The target is a Rieske 2Fe-2S domain-containing protein from Streptomycetaceae.

Target sequence: MSGDDAVVEELADGERVRVRVAGREFVIDAACPHRKGRLVHGYVNPRTLRIICPLHRSSFDLTTGCAVAGPATEALKVYSDGPADDGRRKGRATR

Starting minibinder sequence: GPSNMTLKEFQKEIIKNMEENNKIKLSKKDRKRAKKLAKKEYKEFGYGLEHMIDDYAVMILYKLGL

Backbone model:
């Protein structure tokens, strides 16, 4: 798995993370609802579009926020879901 | 809790998933490393192992730096 398959970064508010994967971008809660594992350190599966919390392996569907495996029962909030904006970052224009 | 998979079955399914889904062939060294990491996950987290093969394979591949 290359380093470009998934990128997770914590937003400035410390409450949300941005996940870029498989040509899509998601913004979700930063903390796992189970035991507050930091999802910025989570593992992202680009085939299933899941993020896996590093503490106890709770897995969440990025498109719905639903807990789909592991001990968590509560969903993450998904604040946004859309195409990743990679094409706009070519060197032709500034932001 | 315990799953329906044995450790050897889990290790085998992890390797198969990593190679098929990522179109790679693990070296003998990396295969051994993957089995060791899979054993650690198996012992520590028993929840739904057969349900999470793809996810565990991704996590282990990441930890191997591949």
């Amino acid at each position: 798995m290359s380093g470009d398959d998934a990128v997770v970064e914590e937003l400035a508010d410390g409450e949300r993370v941005r996940v870029r994967v498989a040509g899509r971008e998601f913004v979700i809660d930063a903390a796992c609802p189970h035991r507050k594992g930091r999802l910025v350190h989570g593992y992202v599966n680009p085939r299933t579009l899941r993020i896996i919390c590093p503490l106890h392996r709770s897995s969440f569907d990025l498109t719905t926020g639903c807990a789909v495996a592991g001990p968590a029962t509560e969903a993450l909030k998904v604040y946004s879901d859309g195409p990743a904006d990679d094409g706009r970052r070519k060197g032709r224009a500034t932001r | 809790g315990p799953s329906n998979m044995t450790l050897k079955e889990f290790q085998k399914e992890i390797i198969k998933n990593m190679e098929e889904n990522n179109k790679i062939k693990l070296s003998k060294k990396d295969r051994k490393r993957a089995k060791k990491l899979a054993k650690k996950e198996y012992k520590e987290f028993g929840y739904g192992l057969e349900h999470m093969i793809d996810d565990y394979a991704v996590m282990i591949l990441y930890k191997l730096g591949l």

All structures and binding effects here come from computation, and none has been measured.

The E41Y candidate's predicted grip on the target is looser than before. In helix 2, binder E41 forms a salt bridge with target R57, whereas the neutral tyrosine only rests against it. The pose shifts, and binder F45 leaves target H56 and R57. Binder E44 picks up a salt bridge to R57, but the positive binder K40 also ends up near that arginine, which may offset the gain. The starting design remains the parent sequence.

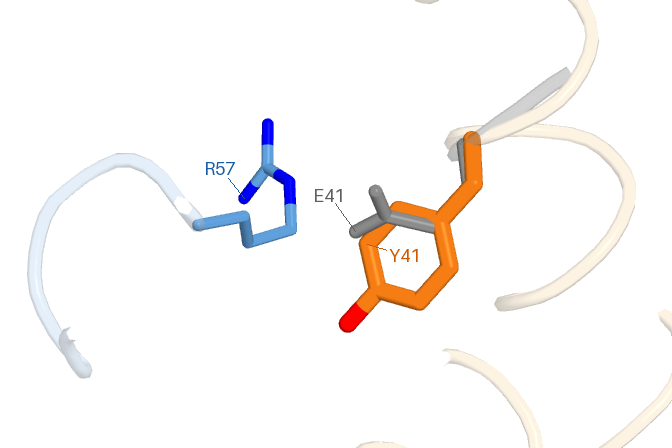
E41Y beside target R57, with the old binder laid onto the new pose, the old side chain gray, the new one orange and the target residue blue. Each close-up shows one of several predicted models, with close polar atoms joined by dashes; the text counts only contacts that most of the models share.

Candidate D54E: predicted binding deteriorates versus the parent sequence. Binder D54, in helix 3, hydrogen-bonds to target N45, forms a salt bridge with target R47 and touches target T48. Glutamate keeps the salt bridge and the T48 contact but loses the bond to N45. The charge is unchanged, so the extra methylene probably carries the carboxylate out of position.

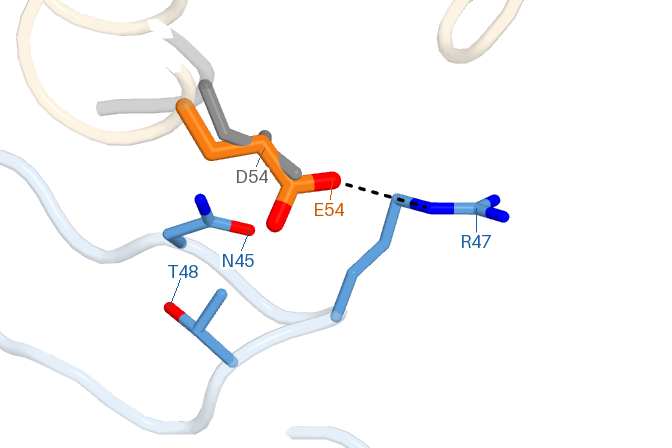
D54E with target N45, R47 and T48.

The E41V swap seems to do little to computed binding. Valine lies against target R57 in place of the salt bridge, and binder F45 again loses its contacts. Meanwhile, binder E44 pairs with R57, and binder Y47 hydrogen-bonds to the backbone of target G70 and A72. These gains may balance the losses. The swap is not kept.

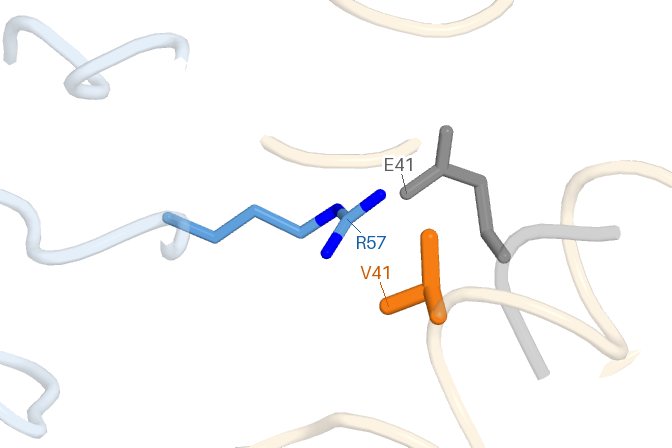
E41V with target R57.

What M52W does to modelled binding is weaken it. Binder M52, in helix 3, sits against target A69. Tryptophan keeps that contact and also reaches target R50 and V68, while binder Y62 meets target M1. The added contacts do not explain the decline, though a rigid ring may fit here less comfortably than flexible methionine.

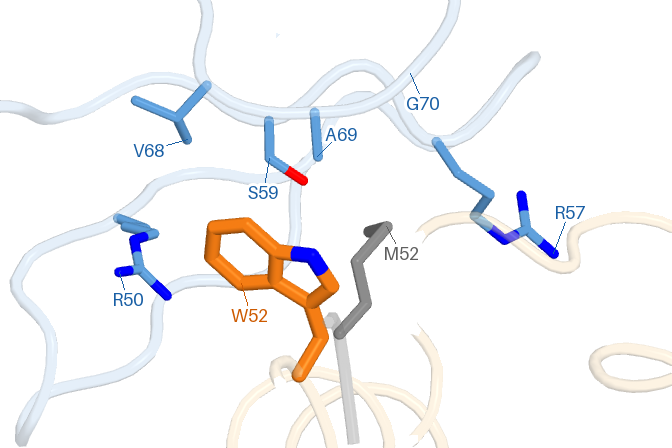
M52W among target R50, R57, S59, V68, A69 and G70.

Logged D54H. Predicted affinity for the target: worsened. Histidine hydrogen-bonds to target N45 and R47 and touches target M1, but gives up the salt bridge to R47 and the contact with target T48. The pose shifts, gaining backbone hydrogen bonds elsewhere while binder N21 and F45 lose their packing. Hydrogen bonding alone appears a poor substitute for a negative charge beside this arginine.

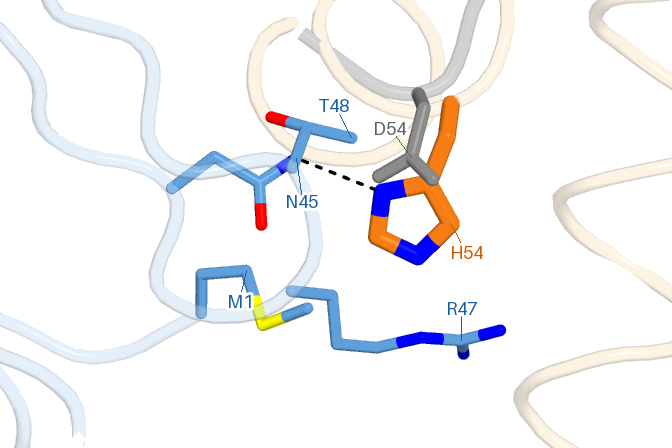
D54H with target M1, N45, R47 and T48.

Carrying L49P, the modelled complex appears more stable than with the parent sequence. Binder L49, in the loop before helix 3, has no consistent contact with the target, whereas proline settles against target A69. Hydrogen bonds also appear between binder H51 and target R50, and between binder N21 and target R47, although binder D55 slips off target I52. Proline restricts the backbone and may steady the approach to helix 3. This candidate becomes the parent sequence.

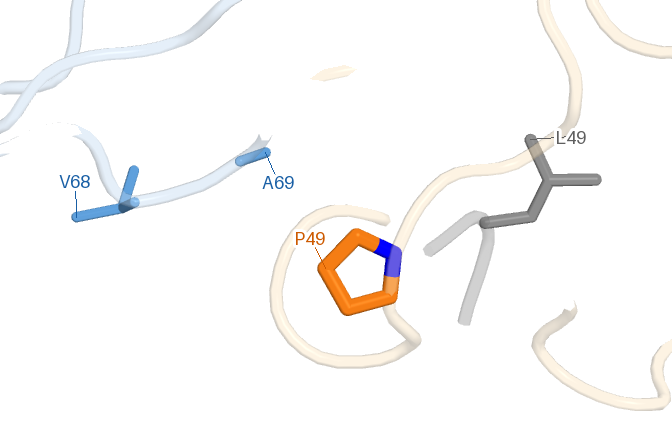
L49P near target V68 and A69, with the old binder laid onto the new pose.

The M59G candidate is expected to hold the target more loosely than before. From helix 3, binder M59 spreads across target Y43, I52 and R57, while glycine only grazes Y43. Binder H51 also loses contacts with target R50 and V68, and new ones from binder G46, D55 and Y56 apparently fail to compensate. Removing the side chain likely leaves a gap and may weaken the helix.

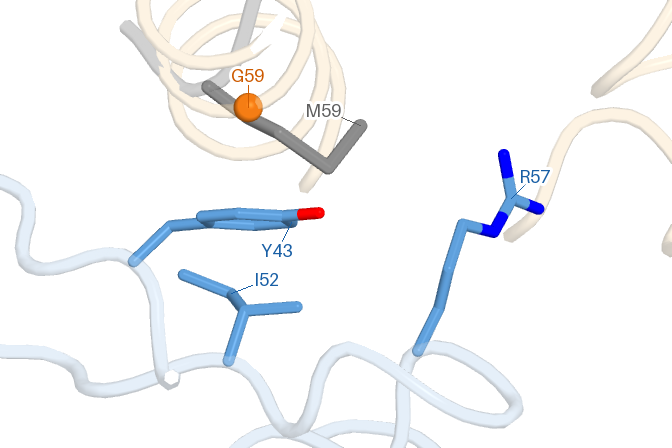
M59G with target Y43, I52 and R57.

Candidate Y62F: computed binding holds roughly steady versus the parent sequence. Either ring at this helix 3 position leans on target Y43, which suggests that the hydroxyl contributes little. The parent sequence keeps Y62.

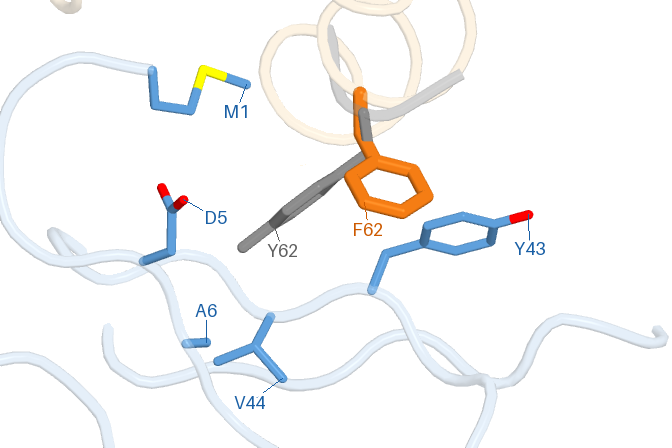
Y62F with target M1, D5, A6, Y43 and V44.

The F45Y swap seems to make little difference in the prediction. Tyrosine in helix 2 covers target H56 and R57 as phenylalanine does, and its hydroxyl finds no new partner. Binder F45 stays.

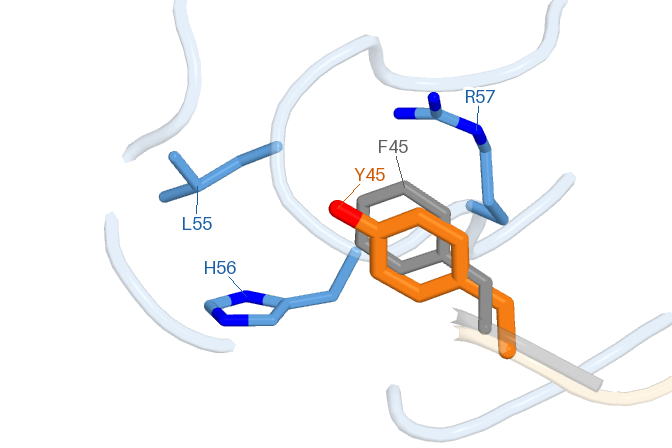
F45Y with target L55, H56 and R57.

What H51Q does to predicted binding is weaken it. Binder H51, early in helix 3, hydrogen-bonds to target R50 and to the backbone of target V68, and also rests against that valine. Glutamine merely brushes this patch. Binder M52 loses its packing against target R50 and I52, as does binder D55 against target N45, so the histidine ring may help seat this part of the helix.

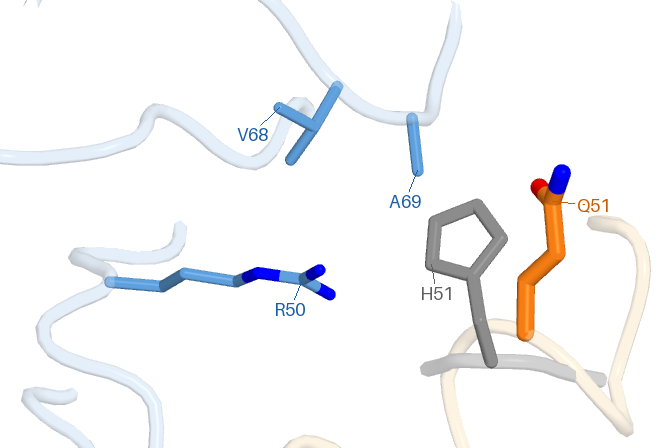
H51Q with target R50, V68 and A69.

Logged V58L. Computed affinity for the target: improved. Valine and leucine both contact target N45 from helix 3, and binder H51 actually gives up a hydrogen bond to target R50 and its packing against target V68. The contacts do not account for the gain, though the longer leucine may fill the space over N45 better. V58L joins L49P in the parent sequence.

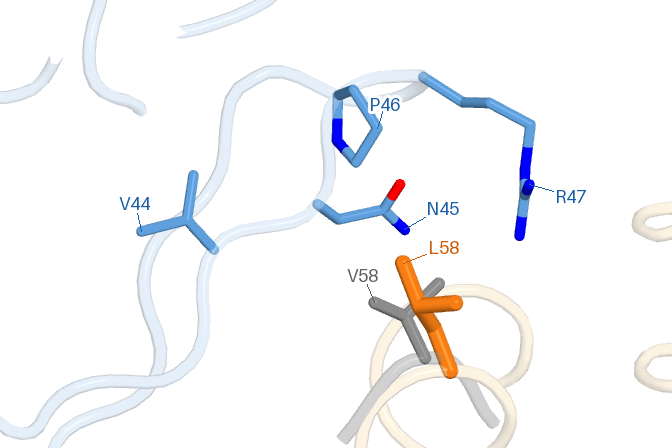
V58L with target V44, N45, P46 and R47.

Carrying M59Y, the predicted complex appears far less stable than with the parent sequence. Tyrosine still meets target Y43 and R57 but misses target I52, which binder D55 now touches. Binder N21 and N22 lose their hydrogen bonds to target R47, and binder P49 lifts off target A69. Taken with M59G, this suggests a site that needs filling by a side chain able to bend.

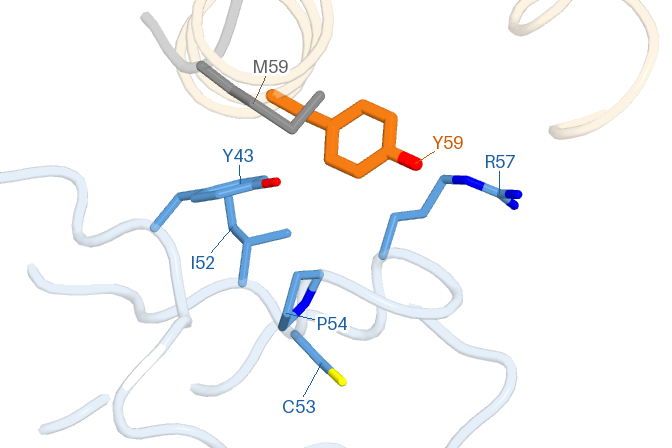
M59Y with target Y43, I52, C53, P54 and R57.

The E41K candidate's computed grip is far looser than before. No reliable bound arrangement emerges, so the new contacts are unknown. Lysine puts a positive charge where glutamate pairs with target R57, making repulsion a likely cause. That fits the milder results with neutral valine and tyrosine.

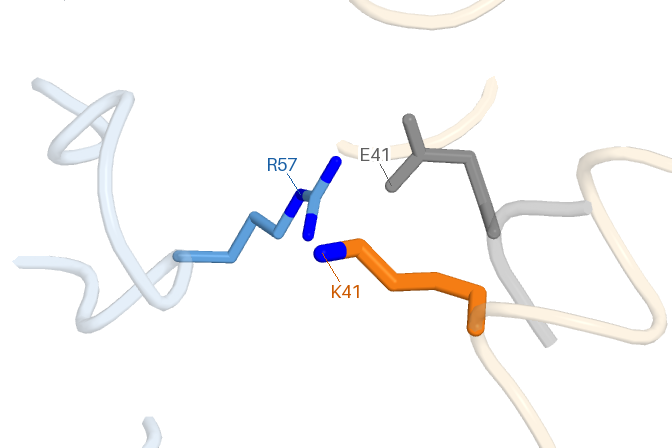
E41K with target R57.

Candidate Y47F: predicted binding stays about level with the parent sequence. Neither ring at this binder loop position keeps a lasting contact with the target, so losing the hydroxyl plausibly costs little. The swap is not carried forward.

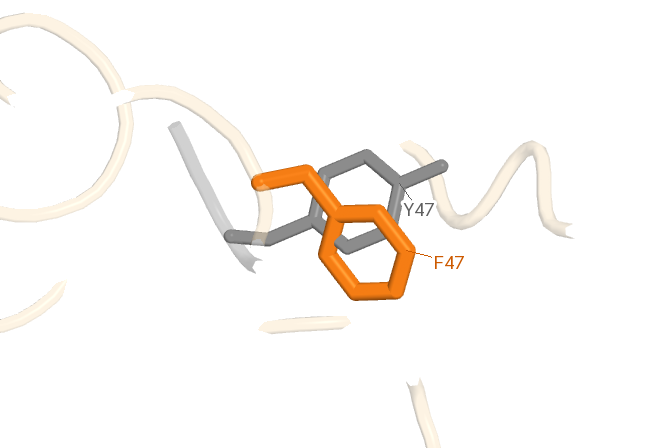
Y47F, with no target residue near enough to draw.

The D54Y swap seems to hurt modelled binding badly. The binder can no longer be placed on the target with confidence. Tyrosine removes the carboxylate that links target N45 and R47, and its bulk may crowd the site. Together with D54E and D54H, this points to a need for both short reach and negative charge.

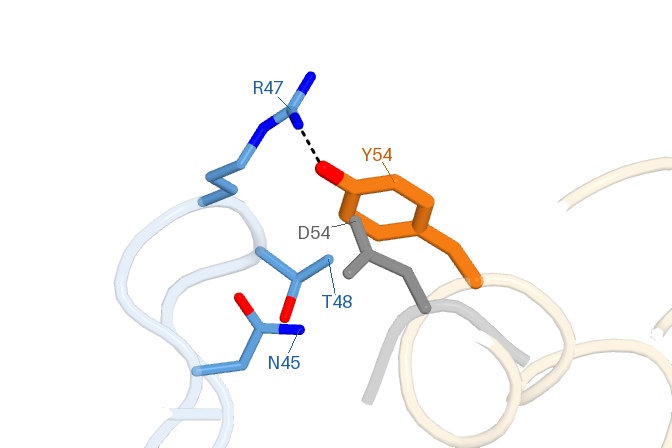
D54Y with target N45, R47 and T48.

What N22Y does to predicted binding is weaken it greatly. Binder N22, in helix 1, hydrogen-bonds to target R47. Tyrosine instead lies against target M1 and R47 and bonds to target N45, while binder N21 loses its backbone hydrogen bond with R47. The new contacts apparently cannot replace the polar network around that arginine.

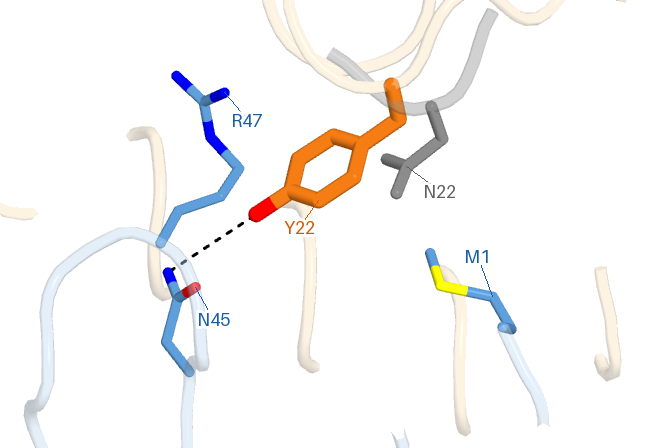
N22Y with target M1, N45 and R47.

The best candidate overall is L49P+V58L. It is predicted to bind far better than the starting design, with a confidently modelled interface.

Final sequence: GPSNMTLKEFQKEIIKNMEENNKIKLSKKDRKRAKKLAKKEYKEFGYGPEHMIDDYALMILYKLGL

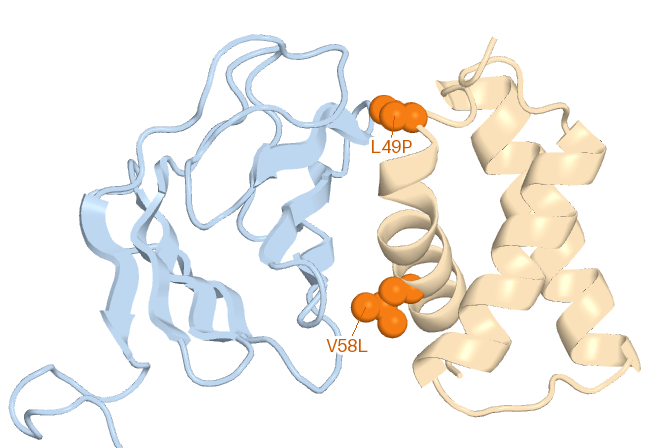
The final complex, with the target pale blue, the binder pale orange and the L49P and V58L side chains as orange spheres.

The predictions favor a binder whose helix 3 carries most of the interface and whose acidic residues meet the target's arginines. Binder D54 pairs with target R47 and outperforms every replacement tried. Binder E41 pairs with target R57, though valine is tolerated there, and binder D55, never swapped, pairs with target R50. Hydrogen bonds from binder N22 and H51 support these pairs.

For packing, the predictions favor flexible methionines at binder positions 52 and 59, proline at 49 against target A69, and leucine at 58 against target N45. Binder positions 45, 47 and 62 accept either phenylalanine or tyrosine. The swaps predicted to cost most are lysine at 41 and tyrosine at 22, 54 or 59. Tyrosine at 41, glutamine at 51, tryptophan at 52 and glycine at 59 are also disfavored.